Researcher: The target is a DUF1697 domain-containing protein from Eubacteriales, with this sequence: MPKYAAFFRGLNVGGKNIVKMADLETLFSSLGFQEVKTYIQSGNVVFSSQQDEIALAAPITSAFETRFGFQSAVILRSDTELSDIIHSLPFSAAEIEIAEKETPDVEHLYVYLSDAALDREQVTRICADYDGKDTIYAANREIYLLCRQSVRNSKLAARLAKLPQALTARNLRTLEKISGML

The starting minibinder is: MKVEEIFKNPDDFEDTDEFLSELKQEVKGSSEMLNIFKDFKRRFEEGEDAEKAYSELYEALKKAQ

Folding the sequences together gives this model.
């Protein structure tokens, strides 16, 4: 049976968009999905279903809004897709080590997930005059970001937030944990 | 001080991981505040009501400043 990770945007941020993870698990089980588990409060759900990604996305997004009263479009990745994301980082080990040594105790690696193909030319344009040390790479449905400091202070991250296409960001450590649950 | 500003601007963050990572950076220089944060994170991950947990976290951090 195909295995998926579902990623929601904007859950439980501060005091906004409060969702109990047990309720999210119940929602997914009520949709007929099997082996449902959540990981941390940001809304990461692993599950099994015979349906493909296209068939899954709209029913999940609709059921979520009905149950919780706000919109959060779901991003889905199969177990194979998530494994490929984690093992195909477009950064050298040396670059990553430099970031970790410069600013210890923060996350440096982020993946911005899309449900559709990215306009890679638009990503290039919005980053064209960037003069800092953070590194970015746009793939088909993912943008990889290596930060030299906290992502909150990343000018590239701020520019990605201006893209018209909605993106759902996760740090690599979270993606690795979720991949291990599949 | 950034704790109040972080809580006042939840829309500045893509998700909970980003929010909590930034908050941890603001509190890690104080043993008292870091312990408050760690206790919150444990209870939060154990499924405590998120609204209550956040309110208690904010009040405890403000007191500890």
């Amino acid at each position: 049976m195909p295995k998926y990770a579902a990623f929601f945007r904007g859950l439980n941020v501060g005091g906004k968009n409060i969702v109990k993870m047990a309720d999210l698990e119940t929602l997914f089980s009520s949709l007929g999905f099997q082996e449902v588990k959540t990981y941390i409060q940001s809304g990461n759900v692993v599950f099994s279903s015979q349906q493909d990604e296209i068939a899954l996305a709209a029913p999940i997004t609709s059921a979520f809004e009905t149950r919780f009263g706000f919109q959060s479009a779901v991003i889905l990745r199969s177990d194979t897709e998530l494994s490929d994301i984690i093992h195909s980082l477009p950064f050298s080990a040396a670059e990553i080590e430099i970031a970790e040594k410069e600013t210890p105790d923060v996350e440096h690696l982020y993946v911005y997930l899309s449900d559709a193909a990215l306009d890679r030319e638009q990503v290039t344009r919005i980053c064209a005059d960037y003069d800092g040390k953070d590194t970015i790479y746009a793939a088909n449905r993912e943008i990889y970001l290596l930060c030299r400091q906290s992502v909150r202070n990343s000018k590239l991250a701020a520019r990605l937030a201006k893209l018209p296409q909605a993106l759902t960001a996760r740090n690599l450590r979270t993606l690795e944990k979720i991949s291990g649950m599949l | 001080m950034k704790v109040e500003e972080i809580f006042k601007n939840p829309d500045d963050f893509e998700d909970t991981d980003e929010f909590l990572s930034e908050l941890k950076q603001e509190v890690k220089g104080s043993s008292e505040m870091l312990n408050i944060f760690k206790d919150f994170k444990r209870r939060f991950e154990e499924g405590e009501d998120a609204e209550k947990a956040y309110s208690e976290l904010y009040e405890a951090l403000k007191k500890a400043q």

Modeller: All structures and binding effects here are computed predictions, not measurements.

Researcher: What do the binder edits F19L and Y54F do together?

Modeller: F19 rests against the target's V13 and G14, while Y54 touches target N12 and G14 and hydrogen-bonds to the N12 backbone. The pair is predicted to weaken binding. The mutant cannot be placed reliably, and either the lost ring at 19 or the lost hydroxyl at 54 could be responsible.

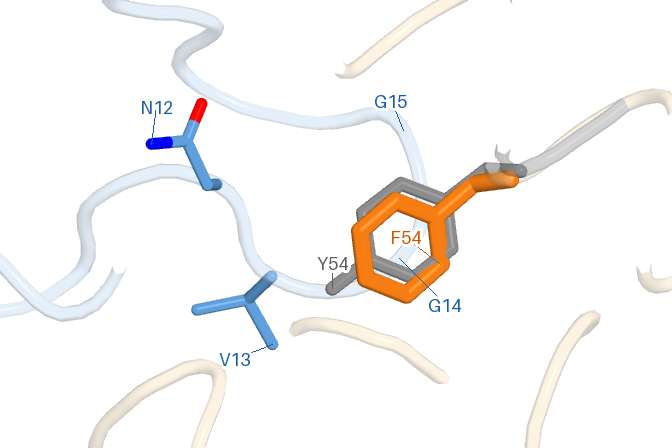
Y54F overlaid on the earlier pose, with the old side chain gray, the new one orange and target N12, V13, G14 and G15 blue. Only one of the repeated predictions is pictured each time, with dashes for its possible hydrogen bonds; the text goes by what most predictions agree on, which may be fewer bonds.

Researcher: And Y54Q alone?

Modeller: This replaces the whole ring lying against target N12 and G14, and predicted binding weakens greatly. No dependable bound arrangement emerges. Glutamine can form hydrogen bonds, but probably lacks the reach and flat face that suit this glycine-rich loop.

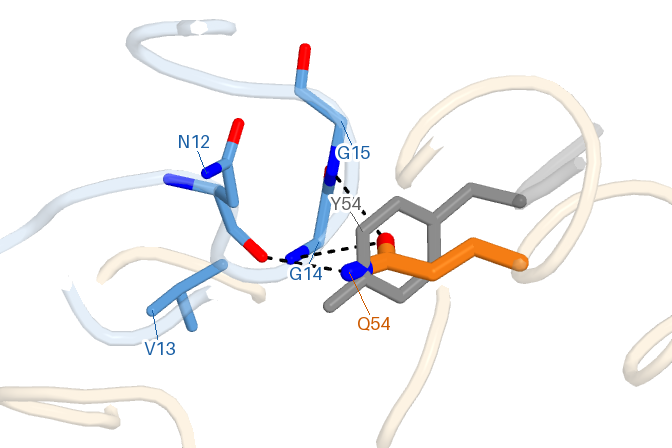
Y54Q beside target N12, V13, G14 and G15.

Researcher: What about E51G, in the same helix?

Modeller: E51 leans on the target's I18. Glycine is predicted to strengthen binding, so this mutant becomes the template, the design that further edits build on. G51 only grazes I18, and binder D49 gains a salt bridge with target K20. Removing a side chain may let helix 4 settle more comfortably.

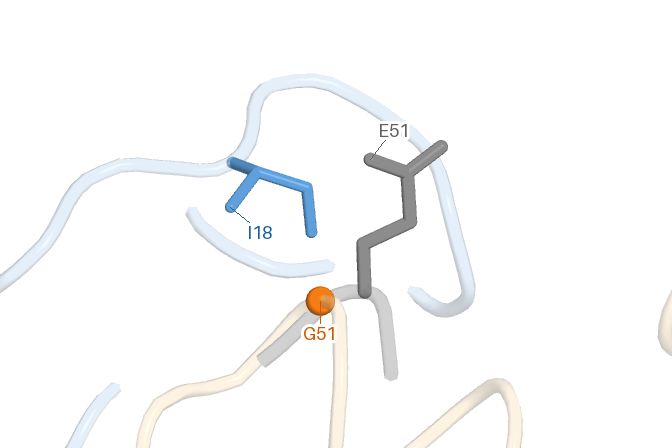
E51G beside target I18.

Researcher: How does F44L fare?

Modeller: F44, in helix 3, contacts the target's Q41 and makes a backbone hydrogen bond with it. Leucine is predicted to weaken binding. The mutant's placement is uncertain, so I can only infer that the larger aromatic ring supports this edge of the interface.

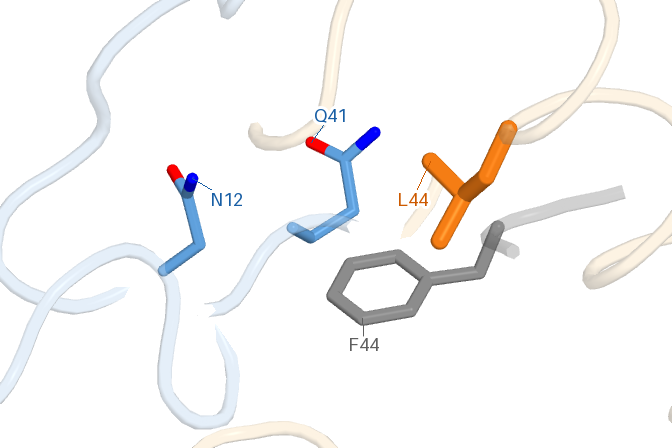
F44L near target N12 and Q41.

Researcher: What happens with T16S?

Modeller: T16, in helix 2, hydrogen-bonds to the backbone of target L11 and N12. Predicted binding is essentially unchanged, and the template keeps threonine. Serine bonds to the target's S42 backbone instead. Binder A50 meets target I18, and binder D12 replaces E22 in a salt bridge with target R152, so the exchanges may cancel.

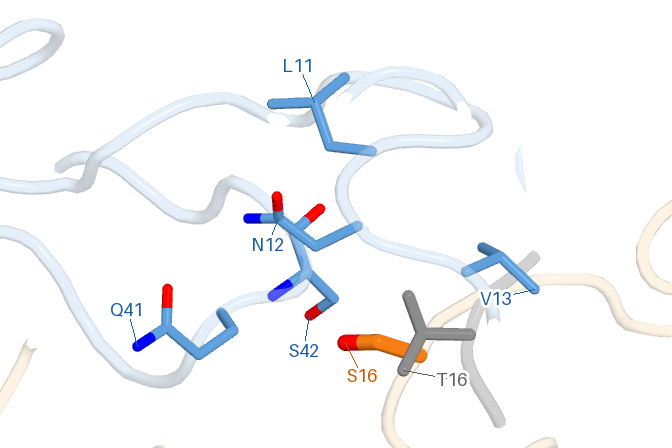
T16S among target L11, N12, V13, Q41 and S42.

Researcher: And E14D, S21E and Q25L together?

Modeller: Loop residue E14 forms a salt bridge with target R9, while S21 and Q25, in helix 2, have no lasting contacts. The combination is predicted to strengthen binding and joins the template. D14 keeps the bridge, E21 hydrogen-bonds to the target's E107 backbone, and L25 meets target S150. Wider contact along helix 2 may help, but no single edit can be credited.

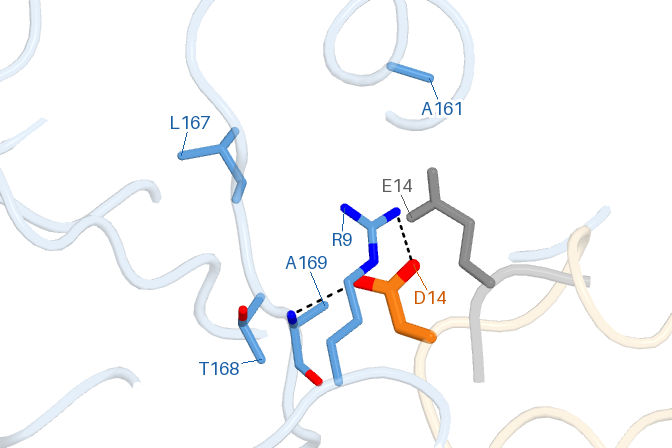
E14D with target R9, L167, T168 and A169.

Researcher: What does I6L do?

Modeller: I6, in helix 1, makes no consistent target contact. Modelled binding stays about level, so the edit is left out. Leucine reaches target R152, and binder F7, E21 and E22 gain contacts with target G14, E107 and S150 respectively. These additions bring no clear benefit.

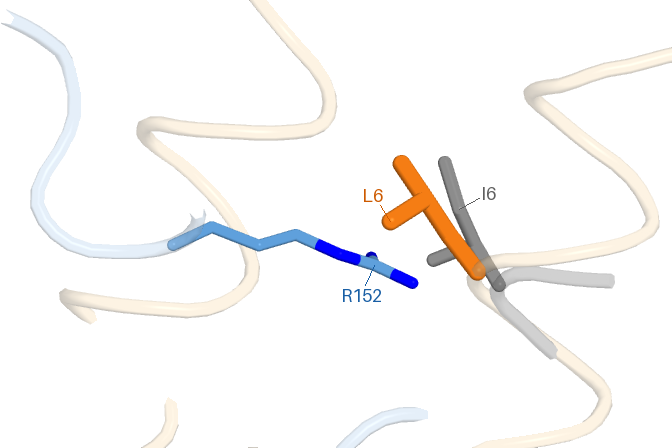
I6L beside target R152.

Researcher: What about G51Y?

Modeller: G51 lies just within reach of target I18. Tyrosine is predicted to weaken binding, even though it makes fuller contact with I18. As with the original glutamate, bulk here may hinder the seating of helix 4.

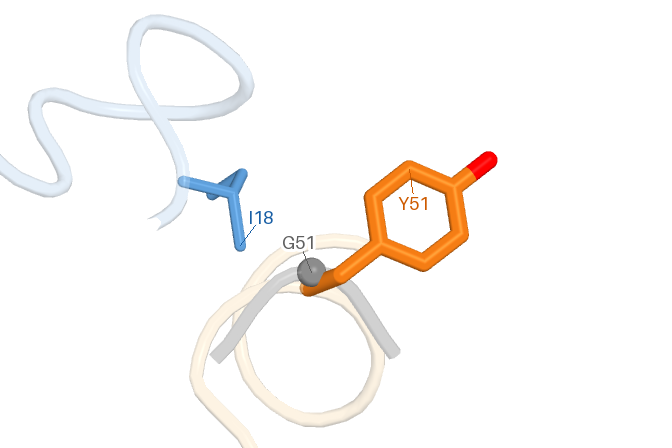
G51Y beside target I18.

Researcher: How does T16S behave on the present template?

Modeller: T16 still bonds to the backbone of target L11 and N12. This time the edit is predicted to strengthen binding, and it is kept. Serine touches N12 and hydrogen-bonds to target S42 through both backbone and side chain. Binder F7, D15 and D17 gain contacts with target G14, S42 and I40 respectively, while binder A50 leaves N12. Dropping the methyl group may allow a closer fit that depends on the neighboring edits.

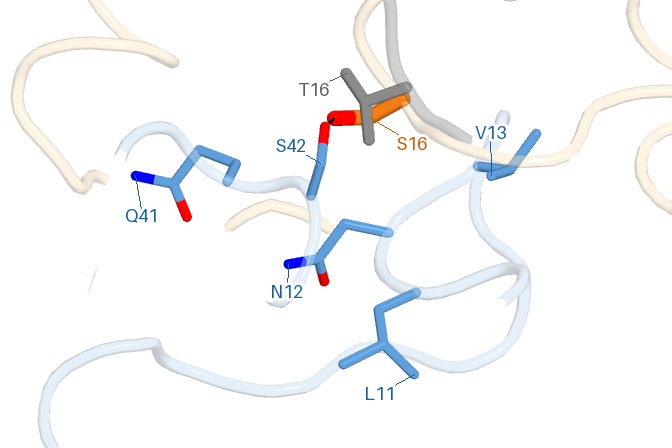
T16S with target L11, N12, V13, Q41 and S42.

Researcher: And D11Q?

Modeller: Loop residue D11 forms a salt bridge with the target's K16. Predicted binding weakens. Glutamine finds no stable partner, binder S16 loses its backbone bond to target S42, and binder F44 parts from target N12. The negative charge probably helps anchor the loop.

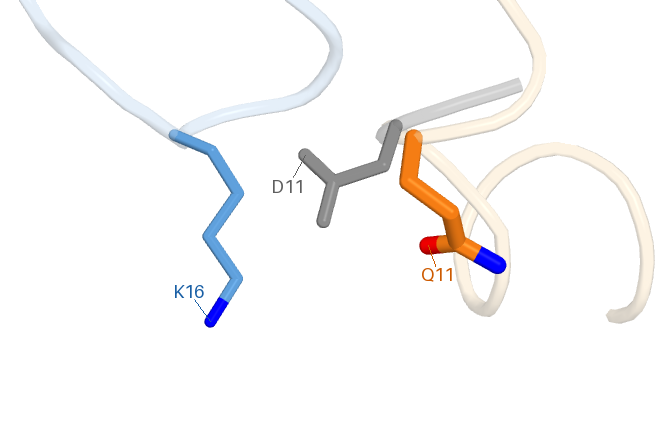
D11Q beside target K16.

Researcher: What comes of pairing F13Y with G51I?

Modeller: Loop residue F13 sits against target V13 and R152, and G51 skims target I18. Together the edits are predicted to weaken binding. Y13 keeps both contacts, I51 presses against I18, and binder E22 gains a salt bridge with R152. Bulk at 51 would fit the earlier pattern, but the added hydroxyl at 13 could also contribute.

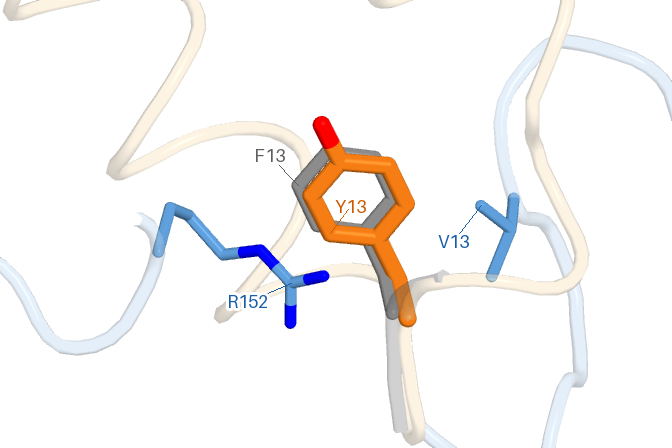
F13Y with target V13 and R152.

Researcher: What about I6L with E18Q?

Modeller: I6 has no regular partner, and E18, in helix 2, lies against target V151. This mutant is predicted to strengthen binding and becomes the template. L6 reaches target R152, and Q18 stays against V151. A neutral amide may suit that nonpolar neighbor better than a charge. However, I6L alone made little difference on an older template, which does not settle its share here.

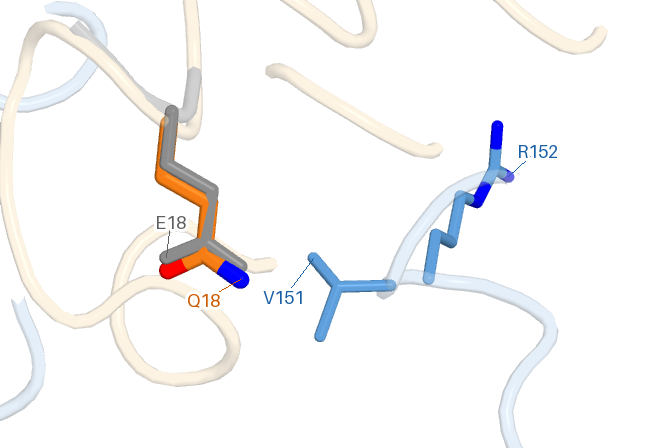
E18Q near target V151 and R152.

Researcher: How does D17E do?

Modeller: D17, in helix 2, touches target I40 and hydrogen-bonds to target S42 and N171. The longer side chain is predicted to strengthen binding and is carried forward. E17 keeps only the I40 contact, and binder S16 leaves target N12. Binder D12 settles against target R152, while binder E21 meets target V106 and trades a close approach to the like charge of target E107 for a bond to its backbone. The benefit may come from that relieved repulsion.

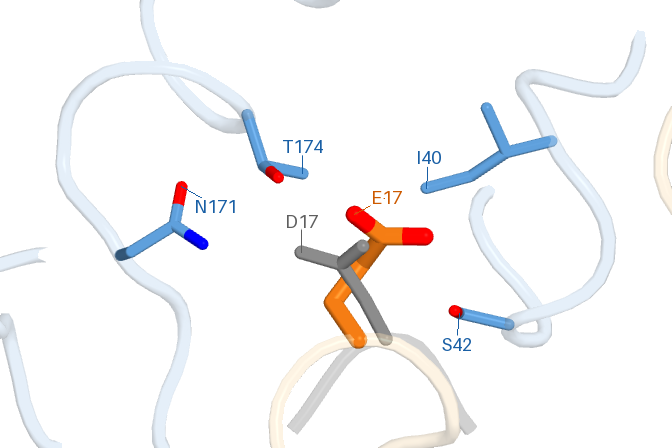
D17E among target I40, S42, N171 and T174.

Researcher: And E22N, further along that helix?

Modeller: E22 hydrogen-bonds to target S150 and lies along target R152. Asparagine is predicted to weaken binding. It still touches R152 but loses the S150 bond. Binder D12 and F13 also lose their hold on R152, including a salt bridge, which may outweigh new contacts with target E107 and Q41.

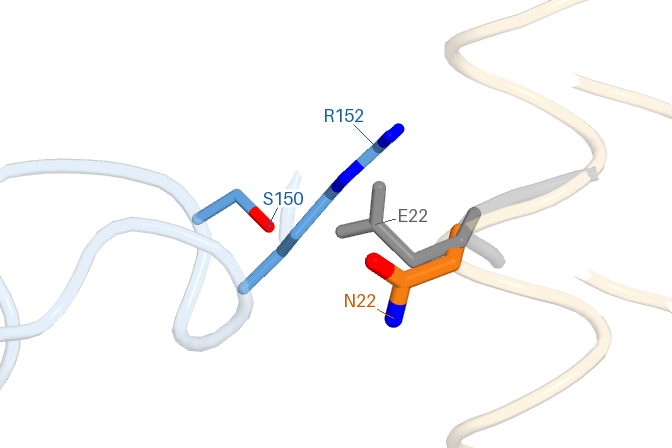
E22N beside target S150 and R152.

Researcher: What does P10A change?

Modeller: Loop residue P10 nestles against the target's V13 and K16. Modelled binding weakens with alanine. Both contacts survive, but others rearrange: binder L6 and D12 lose packing against target R152, and binder E21 again nears the charge of target E107. Proline's rigidity probably holds the loop in a useful shape.

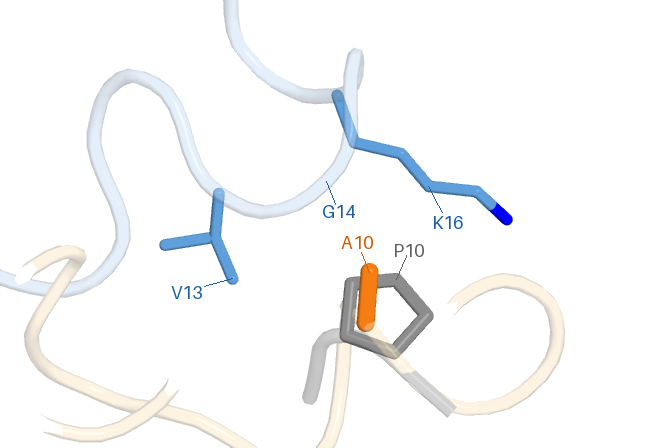
P10A with target V13, G14 and K16.

Researcher: What about Y54W?

Modeller: Y54 now covers target N12 through G15 and hydrogen-bonds to the backbone of N12 and G14. The edit is predicted to weaken binding. Tryptophan covers the same stretch but makes neither bond, suggesting that this site favors a ring together with a well-placed hydroxyl.

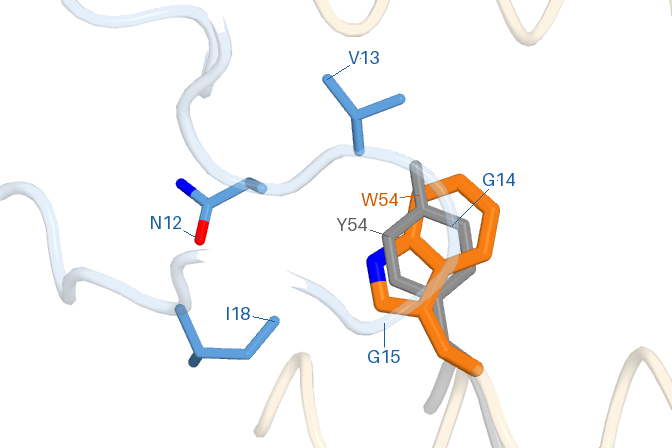
Y54W beside target N12, V13, G14, G15 and I18.

Researcher: And E22A?

Modeller: The template's E22 bonds to target S150 and touches target R152. Alanine leaves predicted binding about the same and is not adopted. It loses the bond and hardly reaches R152. Binder D12 loses packing there too, while binder F44 gains a backbone bond to target Q41. The S150 bond thus looks dispensable, and asparagine's cost more likely comes from disturbing the D12 salt bridge and F13 contact.

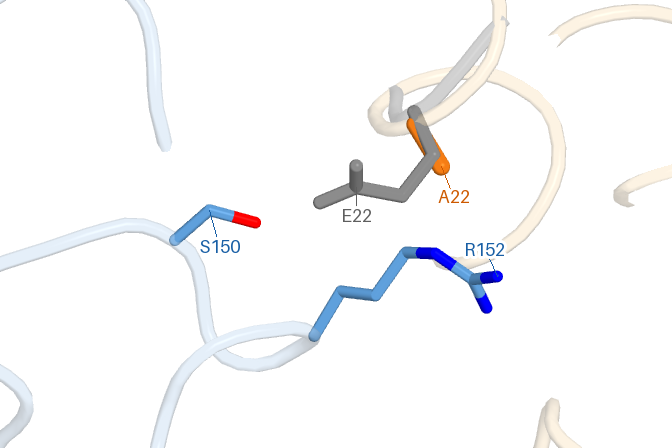
E22A beside target S150 and R152.

Researcher: Which design comes out best overall?

Modeller: The template carrying I6L, E14D, T16S, D17E, E18Q, S21E, Q25L and E51G. Together these edits are predicted to strengthen binding greatly over the start, with a confidently modelled interface. Its sequence is: MKVEELFKNPDDFDDSEQFLEELKLEVKGSSEMLNIFKDFKRRFEEGEDAGKAYSELYEALKKAQ

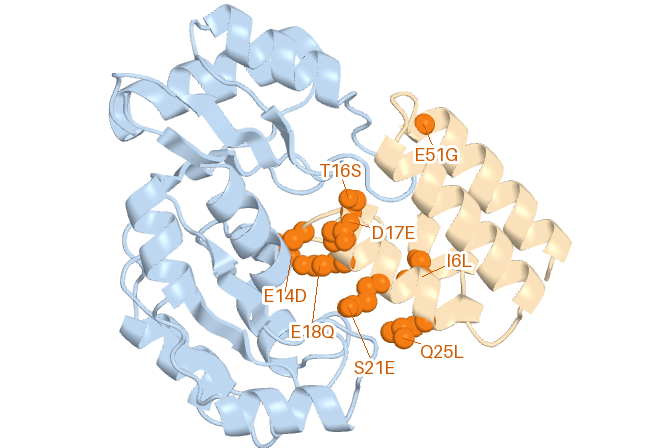
The final complex, with the target pale blue, the binder pale orange and side chains that differ from the start as orange spheres.

Researcher: So what does this target want from a binder?

Modeller: The predictions favor covering the target's N12 to G15 loop with rings: tyrosine at binder position 54, which also bonds to the exposed backbone, and phenylalanines at 13, 19 and 44, although no mutant isolates 13 or 19. They also favor proline at 10, followed by an acidic loop in which binder D11, D12, D14 and D15 pair with target K16, R152, R9 and R170 respectively.

In the binder's helix 2, they prefer serine at 16 to bond with target S42, given suitable neighbors, and glutamate at 17 against target I40. Binder L6, D14, Q18, E21 and L25 are supported only as parts of combined edits. Position 51 does best as glycine, and 22 tolerates alanine. The predictions argue against bulk at 51, asparagine at 22, leucine at 44, removing the charge at 11, and replacing P10 or Y54.